# Fitting a minibinder to a RimJ/RimL acetyltransferase

The target was a protein N-acetyltransferase of the RimJ/RimL family from Desulfobulbales, and the binder was a 90-residue minibinder.

Target sequence: MIIRISMTIFGNTIKTPRLVLRKVDEEDIPLLVDWSNSEVAHGEYLTPDRISVEQCRKEHLAGMHWNEQKRAFIIEVKNGLPIGTIHYWIRPEQHHCGVMALKIAEQQYRSNGYGTEAQKYIIIHLMQRVKLAAVEMYTDIDNISQQRCLHKLGFELVKSLQYADGGVKRTGHLYRLDAEHFRNTPMYHFHYE

Starting binder: MSKFDYGNLEGLSFDQLLEALEEAAETKDKKEKQARLDEVFAVLHEKFGFSSPQLYRLNKLAGAGQIAELLRVAREAYREAQARRARERR

The predicted pose of the binder on its target:
Amino acid sequence: MIIRISMTIFGNTIKTPRLVLRKVDEEDIPLLVDWSNSEVAHGEYLTPDRISVEQCRKEHLAGMHWNEQKRAFIIEVKNGLPIGTIHYWIRPEQHHCGVMALKIAEQQYRSNGYGTEAQKYIIIHLMQRVKLAAVEMYTDIDNISQQRCLHKLGFELVKSLQYADGGVKRTGHLYRLDAEHFRNTPMYHFHYE
Amino acid sequence: MSKFDYGNLEGLSFDQLLEALEEAAETKDKKEKQARLDEVFAVLHEKFGFSSPQLYRLNKLAGAGQIAELLRVAREAYREAQARRARERR
């Protein structure tokens, strides 16, 4: 008998082996602002957003962190400490295609597989619950580590392009994982015997 | 030599846990420092109901070496967490 171990979805929360991905709440606004304004939180390949607490709270109360077209999650390790964000939005012209963005804002938690784990479980949610036909991600052409991660997650290179990140133009790659390839990628399968 | 077994903090009172937090924050090796902080945070979260934003603030203060402020904020966060738990029990 093959038993699939599904991730736990509890309301607006996705539980993974080492992480809790939960909906952004108003209490998180100060830490989101700290991360948004921090060069360290963004690393080499992301651009700080330069936002005030007042503006961020206004956006949150307007539903900009959680609505039918976009959702933002706090990434927590199991001890409750928040380490970053992962969010997605539905493309305006392609309603069955989502774009995902990840930030492991706490430097000491990078390169520990947490980013891969968070992405894997958001992808499972998007493919199985939201039922998207594809998930896409932009990455900088020099971010070799993220490109390797995307290949491991089953993404394929679509094209190279200029794109905007916080108002800064970057040259990078667009990667896509479609639903058929998701179903054929073994890392999304769980089996017992 | 450490005064605490960071693998077994669950039995500590809050005041004892604050002493462990102080020792963890004063640890010089960055990997060991974070490992100790993570163990303290787990107990603060699970036993004393500290929220994710409260732990974030403590982690930033510990990383900045602001020990006096860390302990002051931890006591403030404790009172907030206990008040929250009292409301939830009703």
């Amino acid at each position: 008998m093959i038993i699939r171990i599904s991730m736990t979805i509890f309301g607006n929360t996705i539980k993974t082996p080492r992480l809790v991905l939960r909906k952004v709440d108003e209490e998180d606004i100060p830490l989101l602002v700290d991360w948004s304004n921090s060069e360290v939180a963004h690393g080499e390949y992301l651009t700080p957003d330069r936002i005030s607490v007042e503006q961020c709270r206004k956006e949150h109360l307007a539903g900009m962190h959680w609505n039918e077209q976009k959702r933002a999650f706090i990434i927590e390790v199991k001890n409750g400490l928040p380490i970053g964000t992962i969010h997605y939005w539905i493309r305006p012209e392609q309603h069955h295609c989502g774009v995902m963005a990840l930030k492991i804002a706490e430097q000491q938690y990078r390169s520990n597989g947490y980013g891969t784990e968070a992405q894997k479980y958001i992808i499972i949610h998007l493919m199985q619950r939201v039922k998207l036909a594809a998930v896409e991600m932009y990455t900088d052409i020099d971010n070799i580590s993220q490109q390797r991660c995307l290949h491991k997650l089953g993404f394929e290179l679509v094209k190279s392009l200029q794109y905007a990140d916080g108002g800064v133009k970057r040259t990078g790659h667009l990667y896509r994982l479609d639903a058929e390839h998701f179903r054929n990628t073994p890392m999304y399968h769980f089996h017992y015997e | 030599m450490s005064k605490f077994d960071y693998g077994n903090l669950e039995g500590l009172s809050f005041d004892q846990l604050l002493e462990a937090l102080e020792e963890a924050a004063e640890t010089k090796d960055k990997k060991e420092k974070q490992a100790r902080l993570d163990e303290v945070f787990a107990v603060l979260h699970e036993k004393f109901g500290f929220s994710s934003p409260q732990l974030y603030r403590l982690n930033k203060l510990a990383g900045a070496g602001q020990i006096a402020e860390l302990l002051r904020v931890a006591r403030e966060a404790y009172r907030e967490a206990q008040a929250r738990r009292a409301r939830e029990r009703r």

The site centered on a target loop running from K78 to P82. Around it lay strand residues R22, E76 and V77, a helical stretch including E27, L31, D34 and W35, and a patch containing Q108 and Y109. The binder met this surface mainly with helices 2 and 3.

All structures were computed, and every change in binding reflects how a prediction model judged the variant's interface, not a measurement. Each trial was compared with the working design, the most favorable sequence up to that point.

## The surface over target G80 and L81

Trial 1, N59Q, left the predicted stability of the complex essentially unchanged. Both amides rested against target L81 from binder helix 3, although binder Q34 lost its hold on target Q108. The extra methylene brought no evident benefit, and N59 stayed.

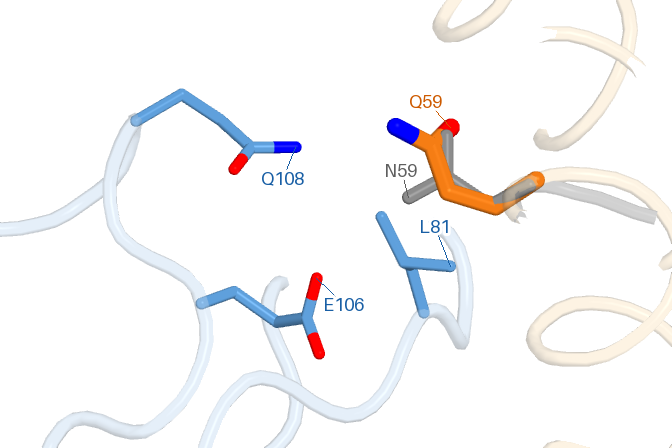
N59Q near target L81, E106 and Q108, with the old side chain in gray, the new one in orange and target residues in blue. Dashes in these pictures mark polar contacts in a single prediction; the text goes by what most predictions agree on, which may be fewer bonds.

F41M, in trial 2, also made little predicted difference. The phenylalanine on helix 2 had lain against target L81, whereas methionine only grazed target N79. That ring contact seemed dispensable in this setting, but the mutation offered no gain and was dropped.

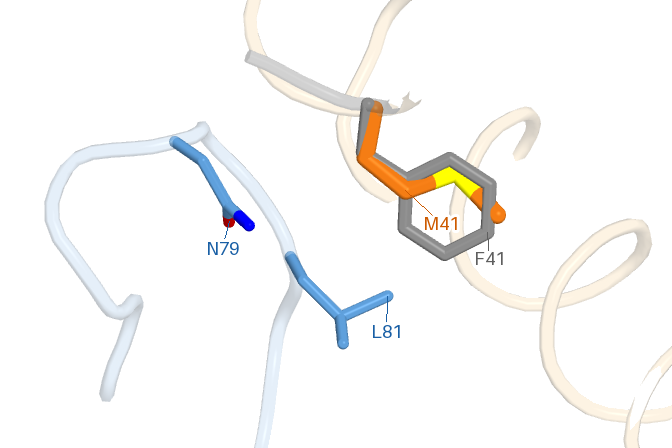
F41M beside target N79 and L81.

In trial 3, L55Y was predicted to destabilize the complex severely. The leucine on helix 3 had sat against target G80, and with tyrosine the binder could not be placed reliably. Glycine has no side chain, so a neighbor can approach its backbone closely, and a large, rigid ring probably did not fit there.

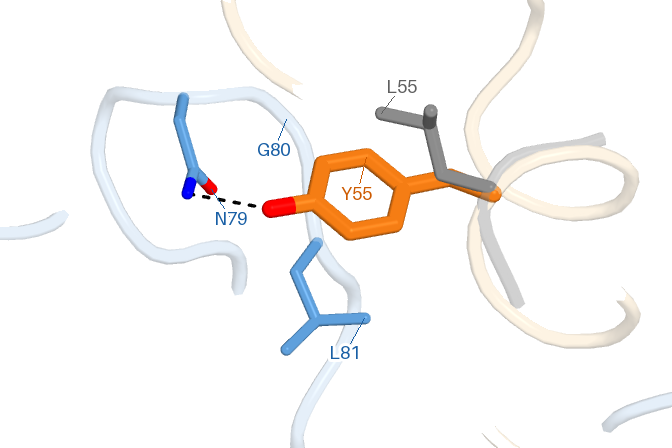
L55Y with target N79, G80 and L81.

## Along binder helices 2 and 3

Trial 4 combined D38N+A42G+Y56H and was predicted to destabilize the complex. On helix 2, N38 kept a backbone hydrogen bond to target N79 but lost the aspartate's bond to target Y109, while G42, like alanine, merely brushed N79. On helix 3, H56 still touched target L31 and P82 and hydrogen-bonded to target D34, but lacked the tyrosine's packing against D34 and W35. Binder K60 gained a salt bridge to target D34, and binder Q34 no longer packed against target Q108. The smaller ring or glycine's poor helix propensity could have been responsible, but the trial did not separate them.

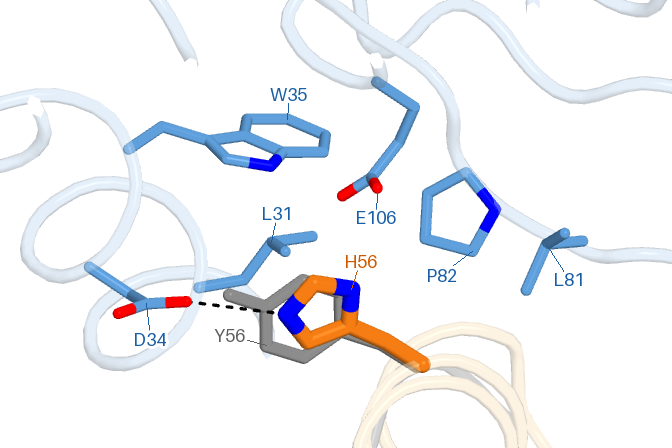
Y56H among target L31, D34, W35, L81, P82 and E106.

A less stable complex was also predicted for Q34I+H45R+P53V in trial 5. I34 touched target Q108 but gave up the hydrogen bond to it and the contact with target Y109. R45 only skimmed target N79 and G80, where histidine had nestled, and V53 loosened the proline's fit against target E27 and L31. Binder S51 also lost its hydrogen bond to E27. New contacts from binder D38 and F41 to target N79 apparently did not offset these scattered losses.

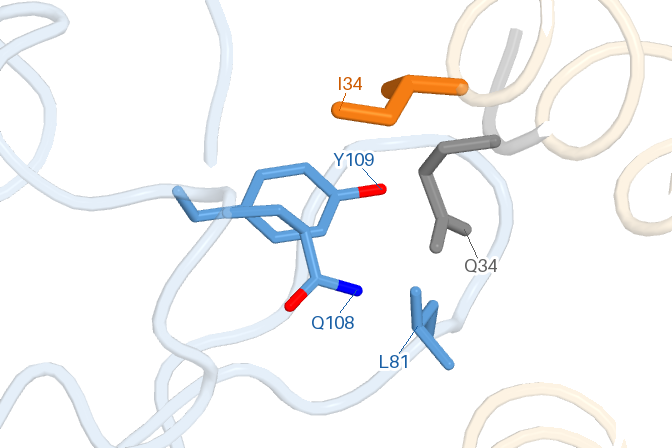
Q34I near target L81, Q108 and Y109.

Trial 6, S52P+L55I+Y56V, was predicted to be strongly destabilizing and yielded no dependable binding arrangement. All three mutations lay in helix 3. Proline removed a serine that had hydrogen-bonded to target R22, E76 and the G80 backbone. Isoleucine placed a branch close to the main chain opposite G80, and valine removed the ring spanning target L31, W35 and P82. Any of these could have contributed.

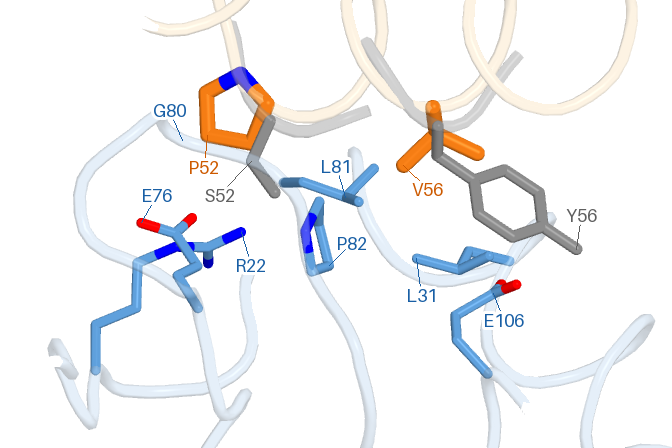
Y56V and S52P with target R22, L31, E76, G80, L81, P82 and E106.

L55V alone, in trial 7, was predicted to destabilize the complex. Valine still met target G80 and also touched L81, so the contacts did not explain the decline. Its shorter, β-branched side chain may have suited the helix or the local surface less well than leucine.

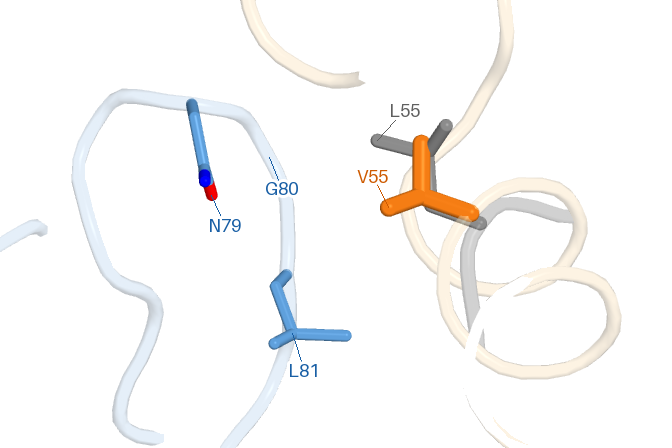
L55V against target N79, G80 and L81.

With S52D in trial 8, predicted stability fell sharply, and the binder's position became uncertain. The serine had fitted beside target P82, donating or accepting hydrogen bonds with target R22, E76 and G80. Aspartate might pair with an arginine, but here it would also bring negative charge close to E76 and a backbone carbonyl. The spot was probably too confined for that larger, charged group.

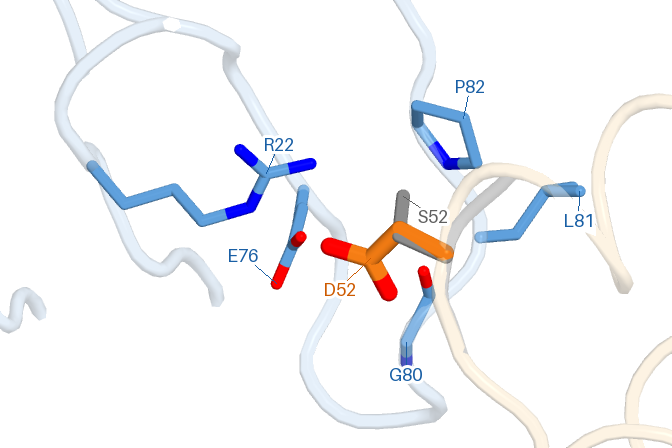
S52D, laid onto the earlier design's pose, with target R22, E76, G80, L81 and P82.

Trial 9 tested Q34F+D38N+F41Y on helix 2, with no appreciable predicted effect. F34 retained only the packing against target Q108. N38 exchanged the hydrogen bond to target Y109 for another to target N79, and Y41 lightly touched N79 instead of resting on target L81. Either these positions were tolerant or their effects canceled.

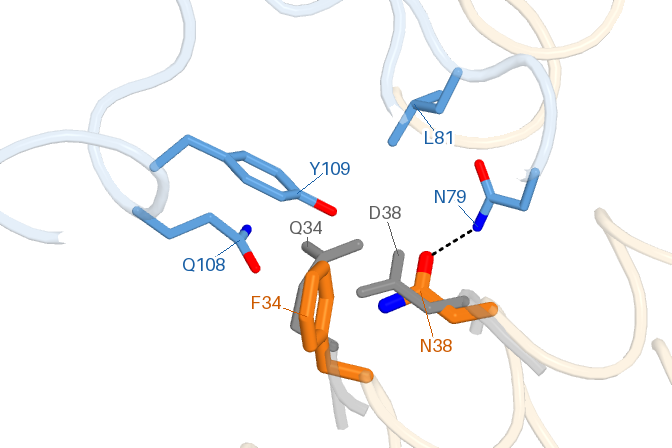
D38N and Q34F near target N79, L81, Q108 and Y109.

Trial 10, N8D+P53S+L71I, was likewise predicted to be neutral. Binder positions 8, in a loop, and 71, in helix 4, had no consistent contact with the target before or after. S53 kept just a faint contact with target E27, and binder S52 lost its bond to the target G80 backbone. This suggested that the proline's packing contributed little. The starting sequence remained the working design.

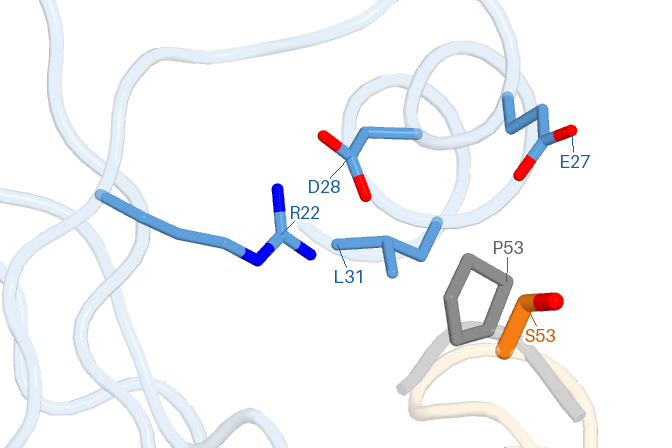
P53S near target R22, E27, D28 and L31.

## Near target V77, Y109 and E106

In trial 11, D38F was predicted to stabilize the complex. The aspartate's hydrogen bond to target Y109 disappeared, as did binder Q34's bond to target Q108. The phenylalanine, however, lay against target V77 and N79 and preserved the backbone bond to N79. Covering nonpolar surface was probably worth more than the polar bonds, for which water competes. D38F entered the working design.

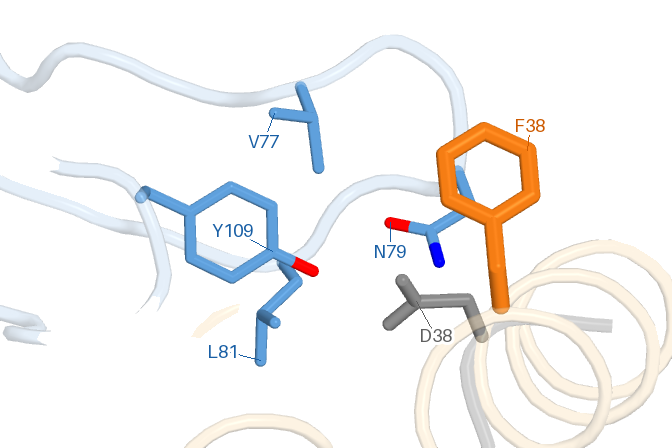
D38F with target V77, N79, L81 and Y109.

F38Q, in trial 12, was predicted to destabilize the new complex. Glutamine restored a hydrogen bond to target Y109 but lost the packing against V77 and N79, along with the backbone bond. This supported the inference that the position benefited more from a hydrophobic ring than from a polar partner for Y109. F38 stayed.

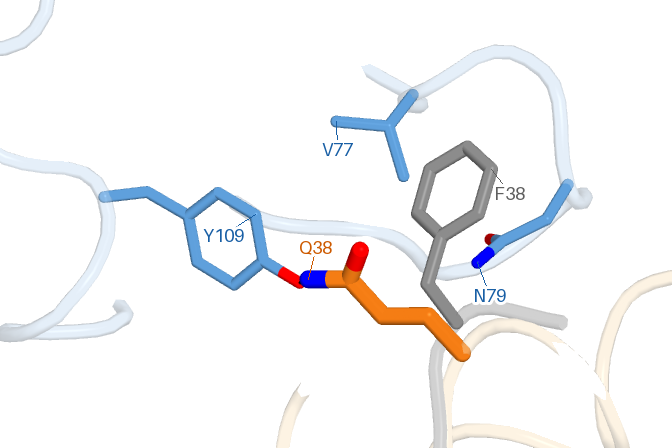
F38Q near target V77, N79 and Y109.

Trial 13, K60N, also lowered predicted stability. The lysine on helix 3 had only fleeting contact with target D34 and E106, and asparagine kept only a marginal one with E106. Such weak contacts explained little, although a positive charge can attract nearby carboxylates without a fixed salt bridge. K60 was retained.

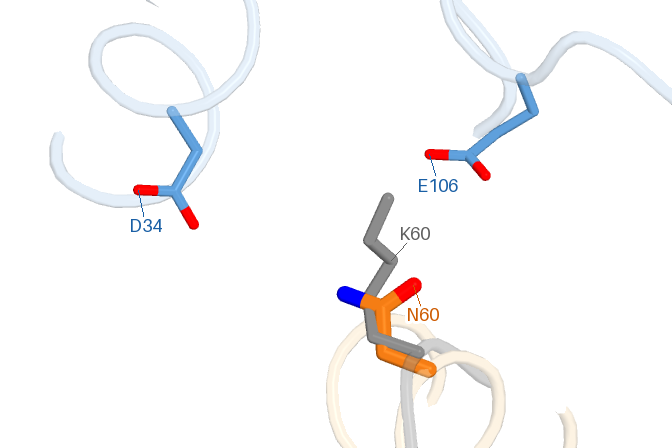
K60N beside target D34 and E106.

## The start of helix 3 and the target's central loop

P53L, in trial 14, was predicted to stabilize the complex. Proline had contacted target E27 and L31, while leucine reached the nonpolar pair P30 and L31. Binder S52 also recovered a hydrogen bond to target R22 that had lapsed since the starting design. Leucine's reach probably let it cover a patch that proline, valine and serine had not. The mutation was carried forward.

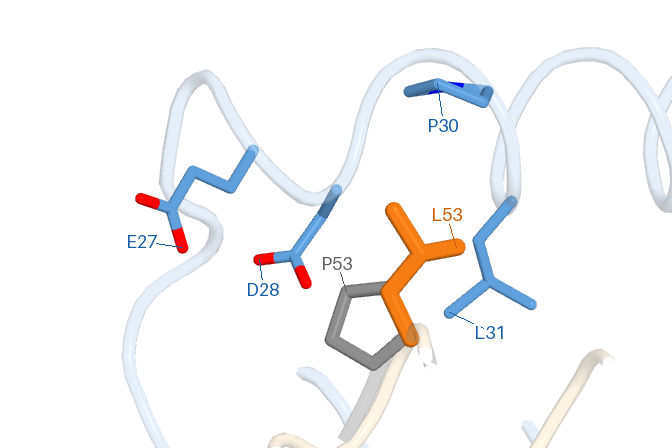
P53L with target E27, D28, P30 and L31.

Trial 15 introduced F41Y+S51R+S52A and was predicted to stabilize the complex further. Y41 lay against target N79 and L81, as F41 had by this stage. In the loop before helix 3, S51 no longer engaged the target consistently, whereas R51 formed a salt bridge with target E27. A52 gave up the bond to target R22 but stayed against P82, suggesting that small size mattered more there than a hydroxyl.

Elsewhere, binder F38 traded its packing against target N79 for L81 and Y109, binder N59 gained a hydrogen bond to Y109, and binder K60 lost a salt bridge it had by then formed with target E106. The new charge pair was a plausible contributor, but no mutation was tested alone. All three joined the working design.

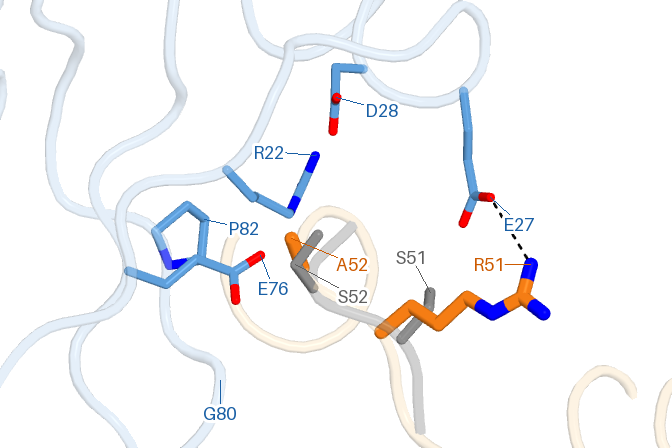
S52A and S51R among target R22, E27, D28, E76, G80 and P82.

For Y41R in trial 16, the prediction was a destabilized complex. Arginine still touched target N79 and L81, but binder F38 slipped from target V77 and L81 toward N79. Binder Q34 exchanged contact with target Y109 for a hydrogen bond to Q108. Since methionine had been tolerated earlier, arginine's charge may have mattered more than the missing ring, unsettling the neighboring hydrophobic contacts. Y41 was kept.

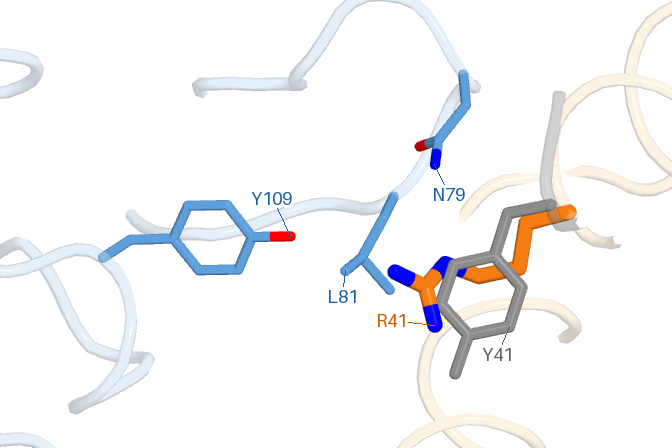
Y41R near target N79, L81 and Y109.

Trial 17, L55R, was predicted to destabilize the complex greatly. Leucine now rested against both target G80 and L81, and arginine left the binder without a credible placement. Together with the tyrosine and valine results, this suggested a snug site fitted to leucine's shape, with little room for a long, charged side chain.

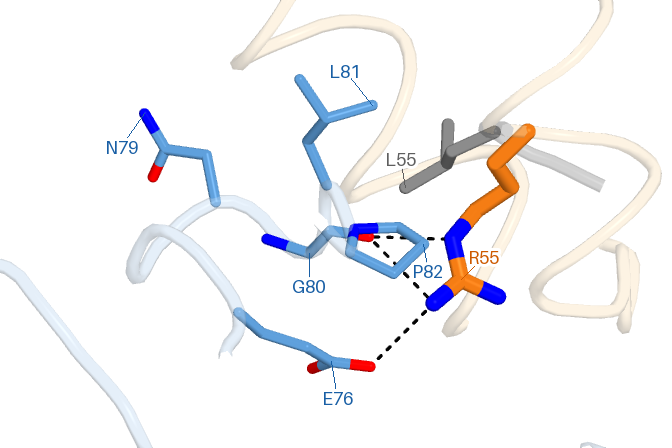
L55R with target E76, N79, G80, L81 and P82.

## What this target wants from a binder

The best design came from trial 15 and carried D38F+F41Y+S51R+S52A+P53L. Its complex was predicted to be far more stable than the starting one, and its interface was modeled with confidence.

Final binder: MSKFDYGNLEGLSFDQLLEALEEAAETKDKKEKQARLFEVYAVLHEKFGFRALQLYRLNKLAGAGQIAELLRVAREAYREAQARRARERR

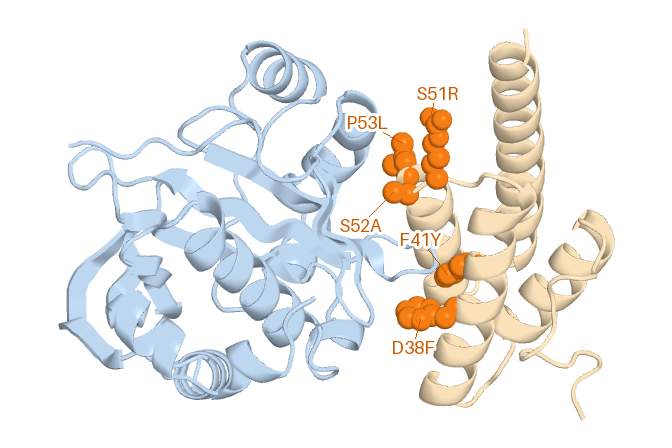
The whole final complex, with the target in pale blue, the binder in pale orange and side chains that differ from the start as orange spheres.

The predictions favored close, largely nonpolar packing around the target's central loop. On binder helix 2, this meant phenylalanine at 38 against target V77, L81 and Y109, and an uncharged, bulky residue such as tyrosine at 41 over N79 and L81. On helix 3, it meant a small residue at 52 beside target P82, leucine at 53 against P30 and L31, and leucine at 55 over G80 and L81. Binder Y56 spanned target L31, W35 and P82 and hydrogen-bonded to D34, while binder H45 covered target N79 and G80. Both seemed worth keeping, though each was replaced only alongside other mutations.

Positive charge appeared to suit the acidic margins, with binder R51 facing target E27 and binder K60 near target D34 and E106. The predictions argued against arginine at 41, glutamine in place of F38 and asparagine in place of K60, and most strongly against aspartate at 52 or a larger side chain at 55.